Side-chain swaps in a nanobody against an Hpt domain-containing protein

The target is an Hpt domain-containing protein from Chachezhania.

Target sequence: MIDWSRVDELRNEVCASDFTEVVDLFLEEVSDAIEILPRAAAQGELEQAMHFLKGSSASLGFRSFSVKCRNGEKMAAEGRASDIDLAELAIEFQRSKAAFLNGLGK

Starting nanobody sequence: QVQLVQSGGGLVQAGGSLRLSCAASVRLDSGYAMGWYRQAPGKQRELVADITSSGSTYYADSGKGRFTISRDNAKNTVYLQMNRLKPEDTAVYYCHALGLESLSSEAWGQGTQVTVSS

All structures and binding effects here are predicted rather than measured, and they may be mistaken.

Round 1 makes two swaps in the binder's CDR2 loop, Ser53Tyr and Tyr58Ile (numbered sequentially along the chain). In terms of predicted binding, the pair is a long step backward from the starting design. Ser53 originally makes hydrogen bonds to target Glu35, while Tyr58 rests against target Arg39 and hydrogen-bonds to Gln43. The variant has no reliable pose, and disturbing either set of contacts could be responsible.

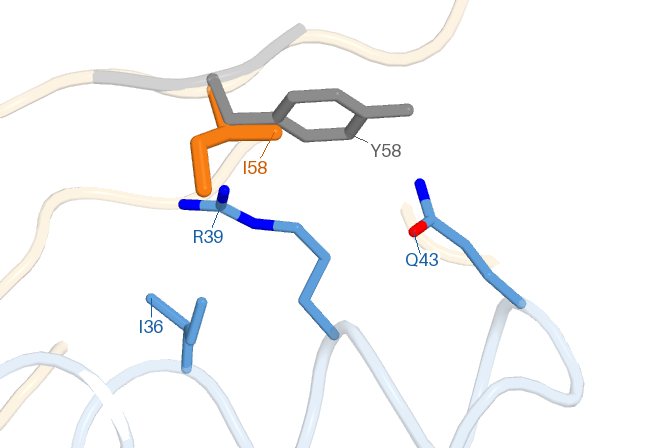
Tyr58Ile is laid onto the earlier pose, with the old side chain gray, the new one orange and target Ile36, Arg39 and Gln43 blue. Here and below, any dashes link polar atoms that lie close in one sampled model; the text counts only contacts that most of the models share.

Round 2 tries Leu28Ile and Ala33Val in CDR1. The variant is modelled as a binder roughly equivalent to the starting design, which stays in place. Binder position 28 makes no lasting contact with either side chain, and Val33 leans on target Glu35 as alanine does. Elsewhere, gains and losses may cancel: binder Ser56 gains hydrogen bonds to target Arg39, for example, while Tyr58 loses its bond to target Gln43.

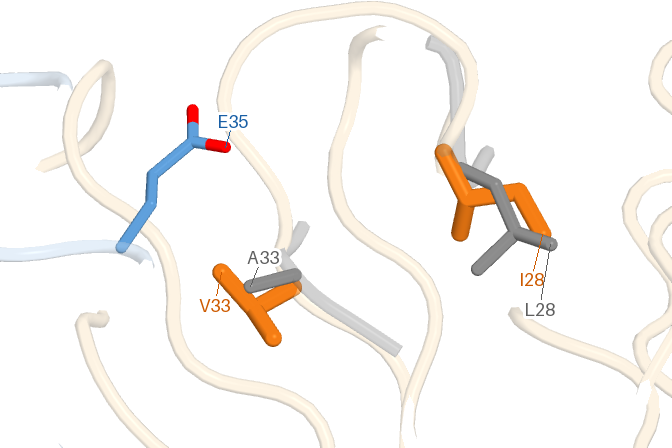
The Ala33Val and Leu28Ile swaps are shown with target Glu35.

Round 3 tests Ala33His alone. Following this swap, the nanobody is predicted to bind more weakly. Alanine fits against target Glu35, whereas the histidine variant cannot be placed with confidence. Since valine is tolerated, the ring may simply need more room than this spot offers.

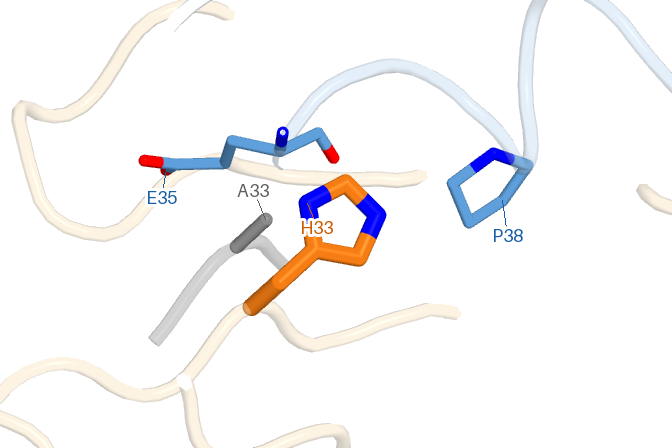
Ala33His is shown beside target Glu35 and Pro38.

Round 4 combines Tyr58Leu with Ser104Pro in CDR3. Against the target, this form is expected to perform worse than the best design so far. Leucine's side chain cannot reproduce tyrosine's hydrogen bond to target Gln43, and proline restricts the backbone where serine only grazes target Ile91. With no dependable pose, neither explanation can be singled out.

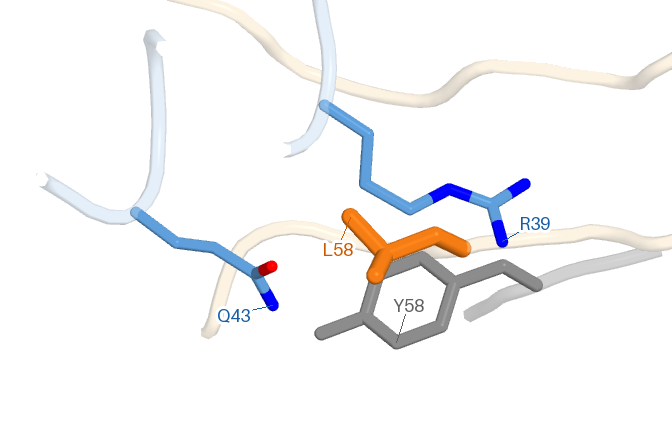
Tyr58Leu appears with target Arg39 and Gln43.

Round 5 introduces Ser104Met. Carrying it, the binder is predicted to attach less firmly. Methionine could in principle extend serine's faint contact with the hydrophobic target Ile91, but no clear binding arrangement emerges. The contacts do not explain the loss.

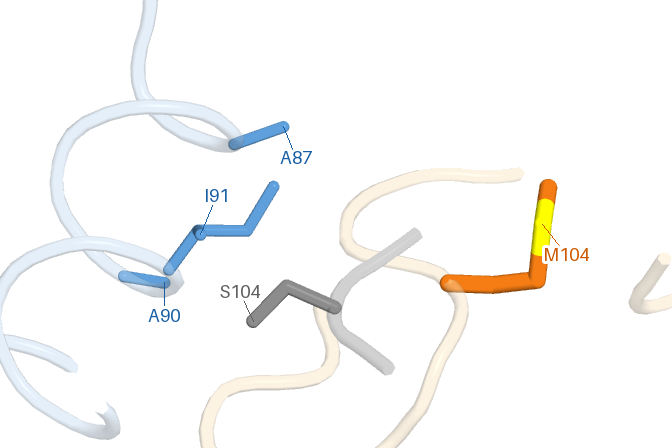
Ser104Met is overlaid on the earlier pose near target Ala87, Ala90 and Ile91.

Round 6 makes the CDR2 swap Thr52His. For computed binding, it is a step back from the best design so far. Threonine only brushes target Glu35 and Ile36, and histidine's contacts are uncertain. The larger side chain might disturb neighbouring binder Ser53 and its hydrogen bonds.

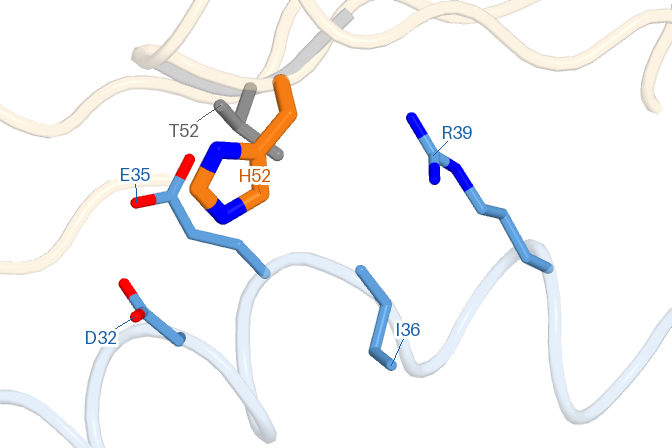
Thr52His is shown among target Asp32, Glu35, Ile36 and Arg39.

Round 7 pairs Thr52Ala with Leu100Ile in CDR3. The variant behaves in the prediction as a compromised binder. Leu100 lies against target Ile34 and Glu35 and has a backbone hydrogen bond with Gln94. Isoleucine branches closer to the backbone and may fit differently, but the pose is unresolved, and trimming Thr52 could also matter.

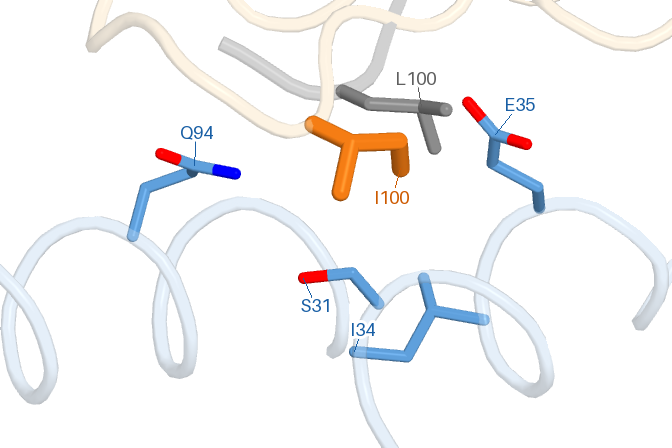
Leu100Ile appears with target Ser31, Ile34, Glu35 and Gln94.

Round 8 brings together Ala33Lys and Tyr58Leu. After these swaps, modelled binding is much weaker. Lysine might seem a natural partner for target Glu35, which Ala33 touches, yet no trustworthy pose supports that pairing. Its length may be hard to accommodate, while leucine again removes the group that bonds to target Gln43.

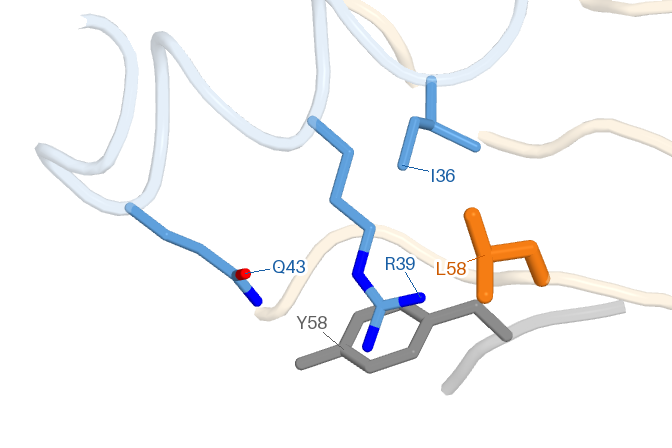
Tyr58Leu is shown near target Ile36, Arg39 and Gln43.

Round 9 tests Tyr58Gln by itself. This form is predicted to perform far worse than the best design so far. Tyrosine's contacts with target Arg39 and Gln43 give way to an uncertain pose. Glutamine can also make hydrogen bonds, so a polar group alone is apparently insufficient; its reach and surroundings probably count too.

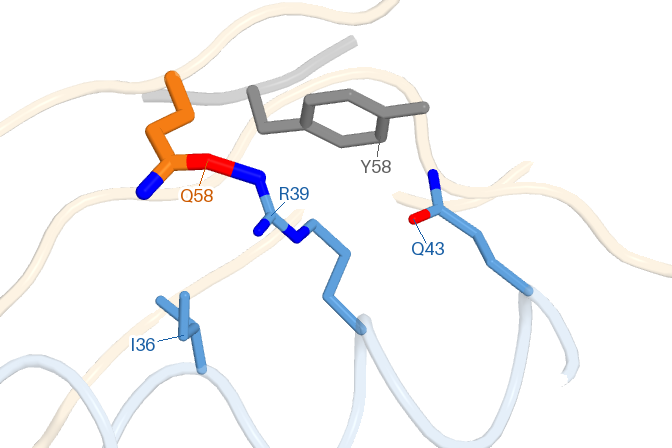
Tyr58Gln appears beside target Ile36, Arg39 and Gln43.

Round 10 introduces Asp50Trp in CDR2 along with Leu100Asn. With both, the binder is expected to attach much less firmly. Tryptophan cannot replace the salt bridge from Asp50 to target Arg39, and asparagine puts a polar group where leucine meets target Ile34. The lost charge pair is a plausible cause, though the swaps are not separated and the variant lacks a convincing pose.

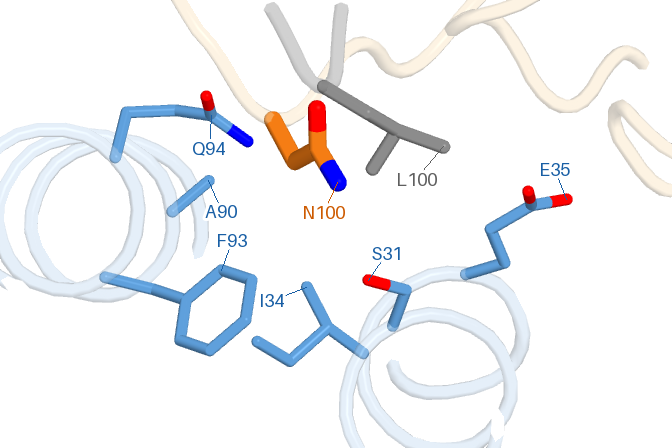
Leu100Asn is laid onto the earlier pose with target Ser31, Ile34, Glu35, Ala90, Phe93 and Gln94.

Round 11 tries Ala33Ile and Leu100Tyr. In predicted binding, this is a large step backward. Both original residues touch target Glu35, so enlarging them together may crowd that part of the helix. The new contacts cannot be assigned reliably.

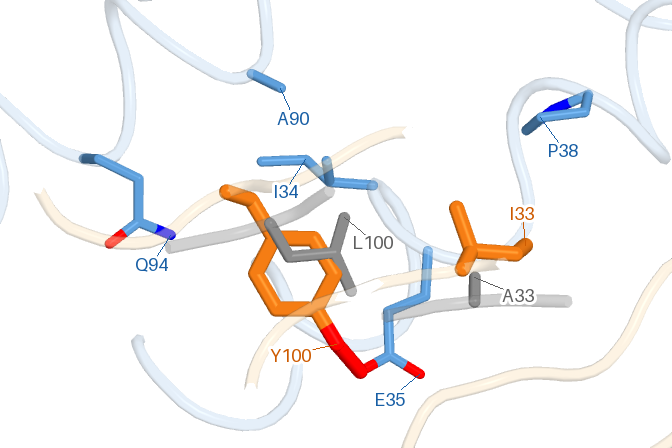
Leu100Tyr and Ala33Ile are shown with target Ile34, Glu35, Pro38, Ala90 and Gln94.

Round 12 combines Thr52Ser with Leu100Tyr. The variant is modelled as a poorer binder than the best design so far. Serine removes just a methyl group at a position with little target contact, while tyrosine replaces the leucine lying against target Ile34 and Glu35. Two losses involving Tyr100 cast suspicion on it, but neither isolates it or gives a dependable pose.

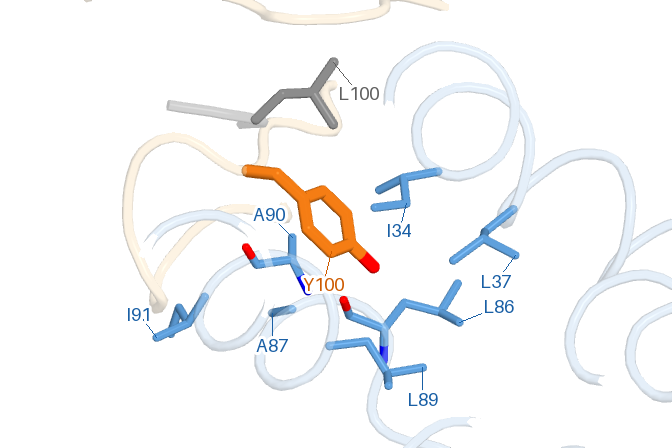
Leu100Tyr is overlaid on the earlier pose among target Ile34, Leu37, Leu86, Ala87, Leu89, Ala90 and Ile91.

Round 13 makes Thr52Asn and Tyr58Asn. Following these swaps, the nanobody is predicted to bind far more weakly. They alter both a light contact with target Glu35 and Ile36 and a closer one with Arg39 and Gln43. No settled pose shows what either asparagine does, so the loss belongs to the pair.

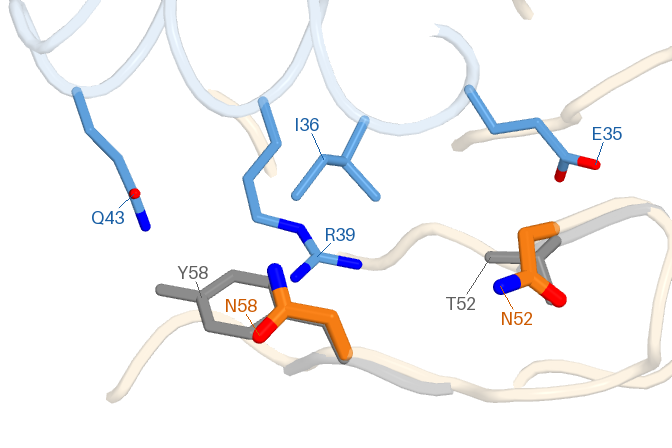
Thr52Asn and Tyr58Asn are laid onto the earlier pose beside target Glu35, Ile36, Arg39 and Gln43.

Round 14 changes adjacent residues with Thr52Tyr and Ser53Lys. Against the target, this form is computed to perform much worse than the best design so far. Two large side chains replace small ones beside target Glu35, and their placement is uncertain. Lysine's complementary charge may not make up for crowding or for the loss of serine's hydroxyl.

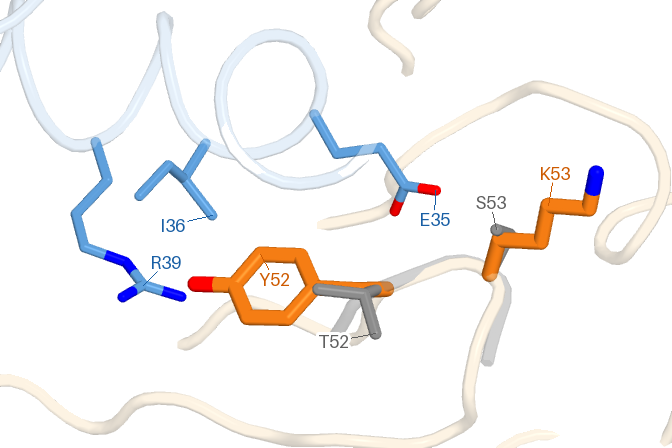
Thr52Tyr and Ser53Lys are overlaid on the earlier pose with target Glu35, Ile36 and Arg39.

Round 15 tests Leu98Trp in CDR3. Carrying this swap, the binder is predicted to attach more firmly, and it becomes the best design so far. Leucine contacts only target Pro38. Tryptophan keeps that contact, spreads across target Glu35, Leu37, Leu86, Ala87 and Ala90, and hydrogen-bonds to the backbone of Ile34. Its broad ring and NH group seem well suited to this mostly nonpolar surface between helices, even though binder Leu100 loses its contact with target Glu35.

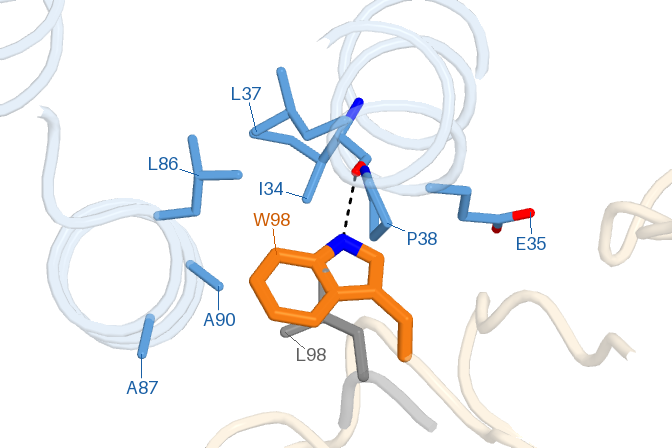
Leu98Trp is shown with target Ile34, Glu35, Leu37, Pro38, Leu86, Ala87 and Ala90.

Round 16 adds Tyr58Asn and the CDR3 swap Glu101Asp to the Trp98 design. In terms of predicted binding, the pair is an improvement, and both are kept. Asn58 preserves tyrosine's contact with target Arg39 and its hydrogen bond to Gln43. Asp101 skims target Ile91 and Gln94, where glutamate skims only Gln94. Nearby, binder Ser102 gains a backbone hydrogen bond with target Arg95, and Ser105 meets target Ala87, suggesting that CDR3 sits better. Neither swap can take sole credit. Tyr58Asn also features in the loss of round 13, so the accompanying residues appear to matter.

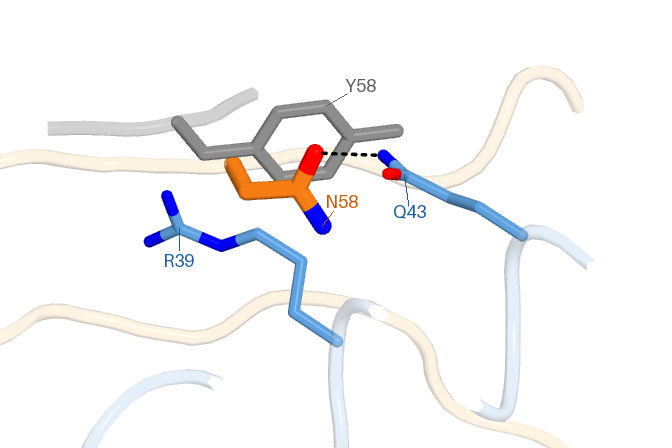
Tyr58Asn appears beside target Arg39 and Gln43.

Round 17 adds Leu100Arg and Leu103Pro, both in CDR3. The variant is modelled as an improved binder, and both swaps are carried forward. By this stage Leu100 has no persistent target contact. Arginine forms salt bridges with target Glu28, Asp32 and Glu35 and lies along Ser31, Ile34 and Glu35, matching a long, positive side chain to an acidic helix face. Where Leu103 only grazes target Ile91, proline nestles against Ala87, Ala90 and Ile91, and it may also stiffen the loop. Either swap or both could supply the gain.

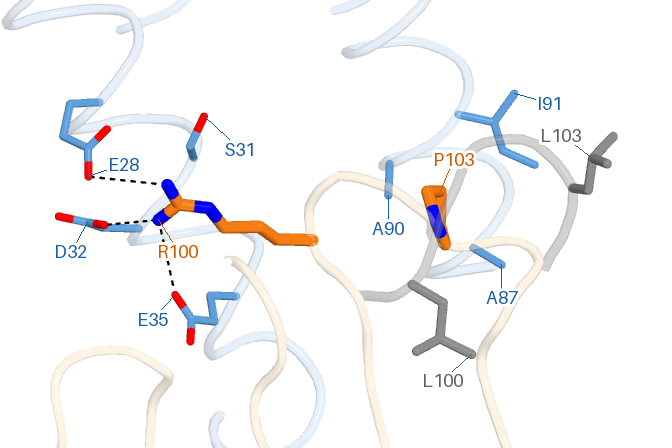
Leu100Arg and Leu103Pro are shown with the old binder laid onto the new pose, near target Glu28, Ser31, Asp32, Glu35, Ala87, Ala90 and Ile91.

Round 18 tries Arg100Ser and Pro103Asp. After these swaps, the nanobody is expected to bind far more weakly than the best design so far, and neither is kept. Ser100 has a backbone hydrogen bond with target Gln94 but none of arginine's salt bridges. Asp103 makes no stable contact, plausibly because its charge is ill suited to the nonpolar patch that proline covers.

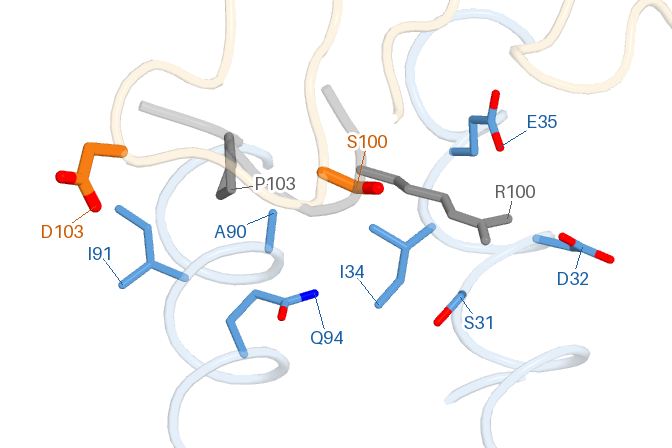
Arg100Ser and Pro103Asp appear with target Ser31, Asp32, Ile34, Glu35, Ala90, Ile91 and Gln94.

Round 19 tests Asp101Ser. This form is predicted to perform far worse than the best design so far, so aspartate stays. Since round 17, Asp101 has had a hydrogen bond to target Gln94, which serine scarcely reaches. Binder Arg100 also loses contact with target Ile34, and Pro103 with target Ala90, suggesting that aspartate helps position the surrounding loop.

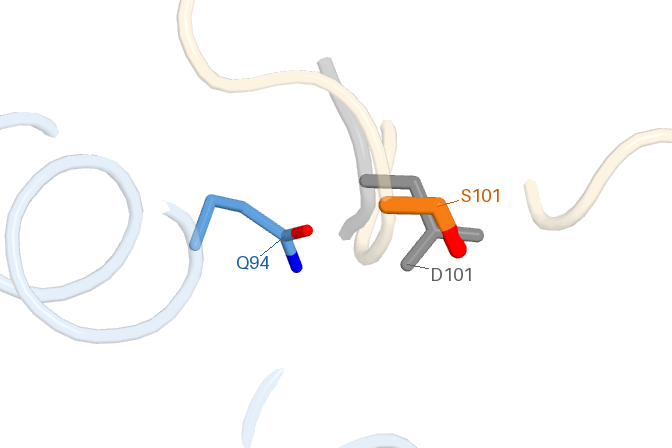
Asp101Ser is shown beside target Gln94.

The best design overall comes from round 17 and carries Tyr58Asn, Leu98Trp, Leu100Arg, Glu101Asp and Leu103Pro. It is predicted to bind far better than the starting nanobody, and its interface is modelled with confidence.

Final sequence: QVQLVQSGGGLVQAGGSLRLSCAASVRLDSGYAMGWYRQAPGKQRELVADITSSGSTNYADSGKGRFTISRDNAKNTVYLQMNRLKPEDTAVYYCHAWGRDSPSSEAWGQGTQVTVSS

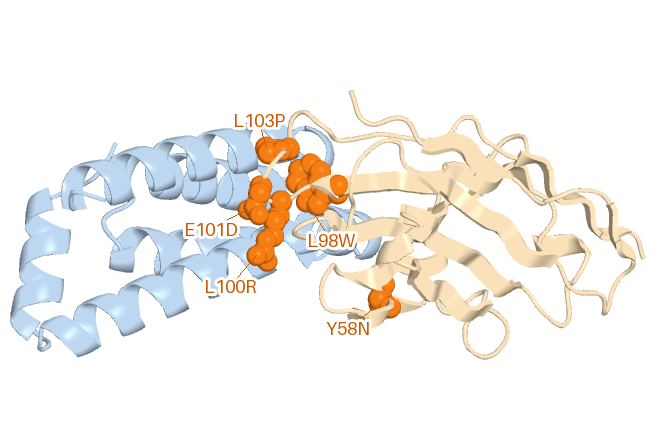
The whole final complex shows the target in pale blue and the binder in pale orange, with side chains that differ from the start as orange spheres.

Against this target, the predictions favor a CDR3 that engages both helical stretches of the site. That means tryptophan at binder position 98 for the surface between target Pro38 and Ala90, arginine at 100 for target Glu28, Asp32 and Glu35, aspartate at 101 for target Gln94, and compact, nonpolar proline at 103 for target Ala87, Ala90 and Ile91. In CDR2, they favor keeping Asp50 paired with target Arg39 and Ser53 bonded to target Glu35. Binder position 58 suits a side chain that touches target Arg39 while hydrogen-bonding to Gln43, as tyrosine does at the start and asparagine does at the end.

The predictions also favor a small residue at binder position 33, and they disfavor histidine at 33 or 52, glutamine at 58, serine at 101 and methionine at 104. They argue against bulk at 50 and 53, and against serine at 100 with aspartate at 103, although that evidence comes only from paired swaps.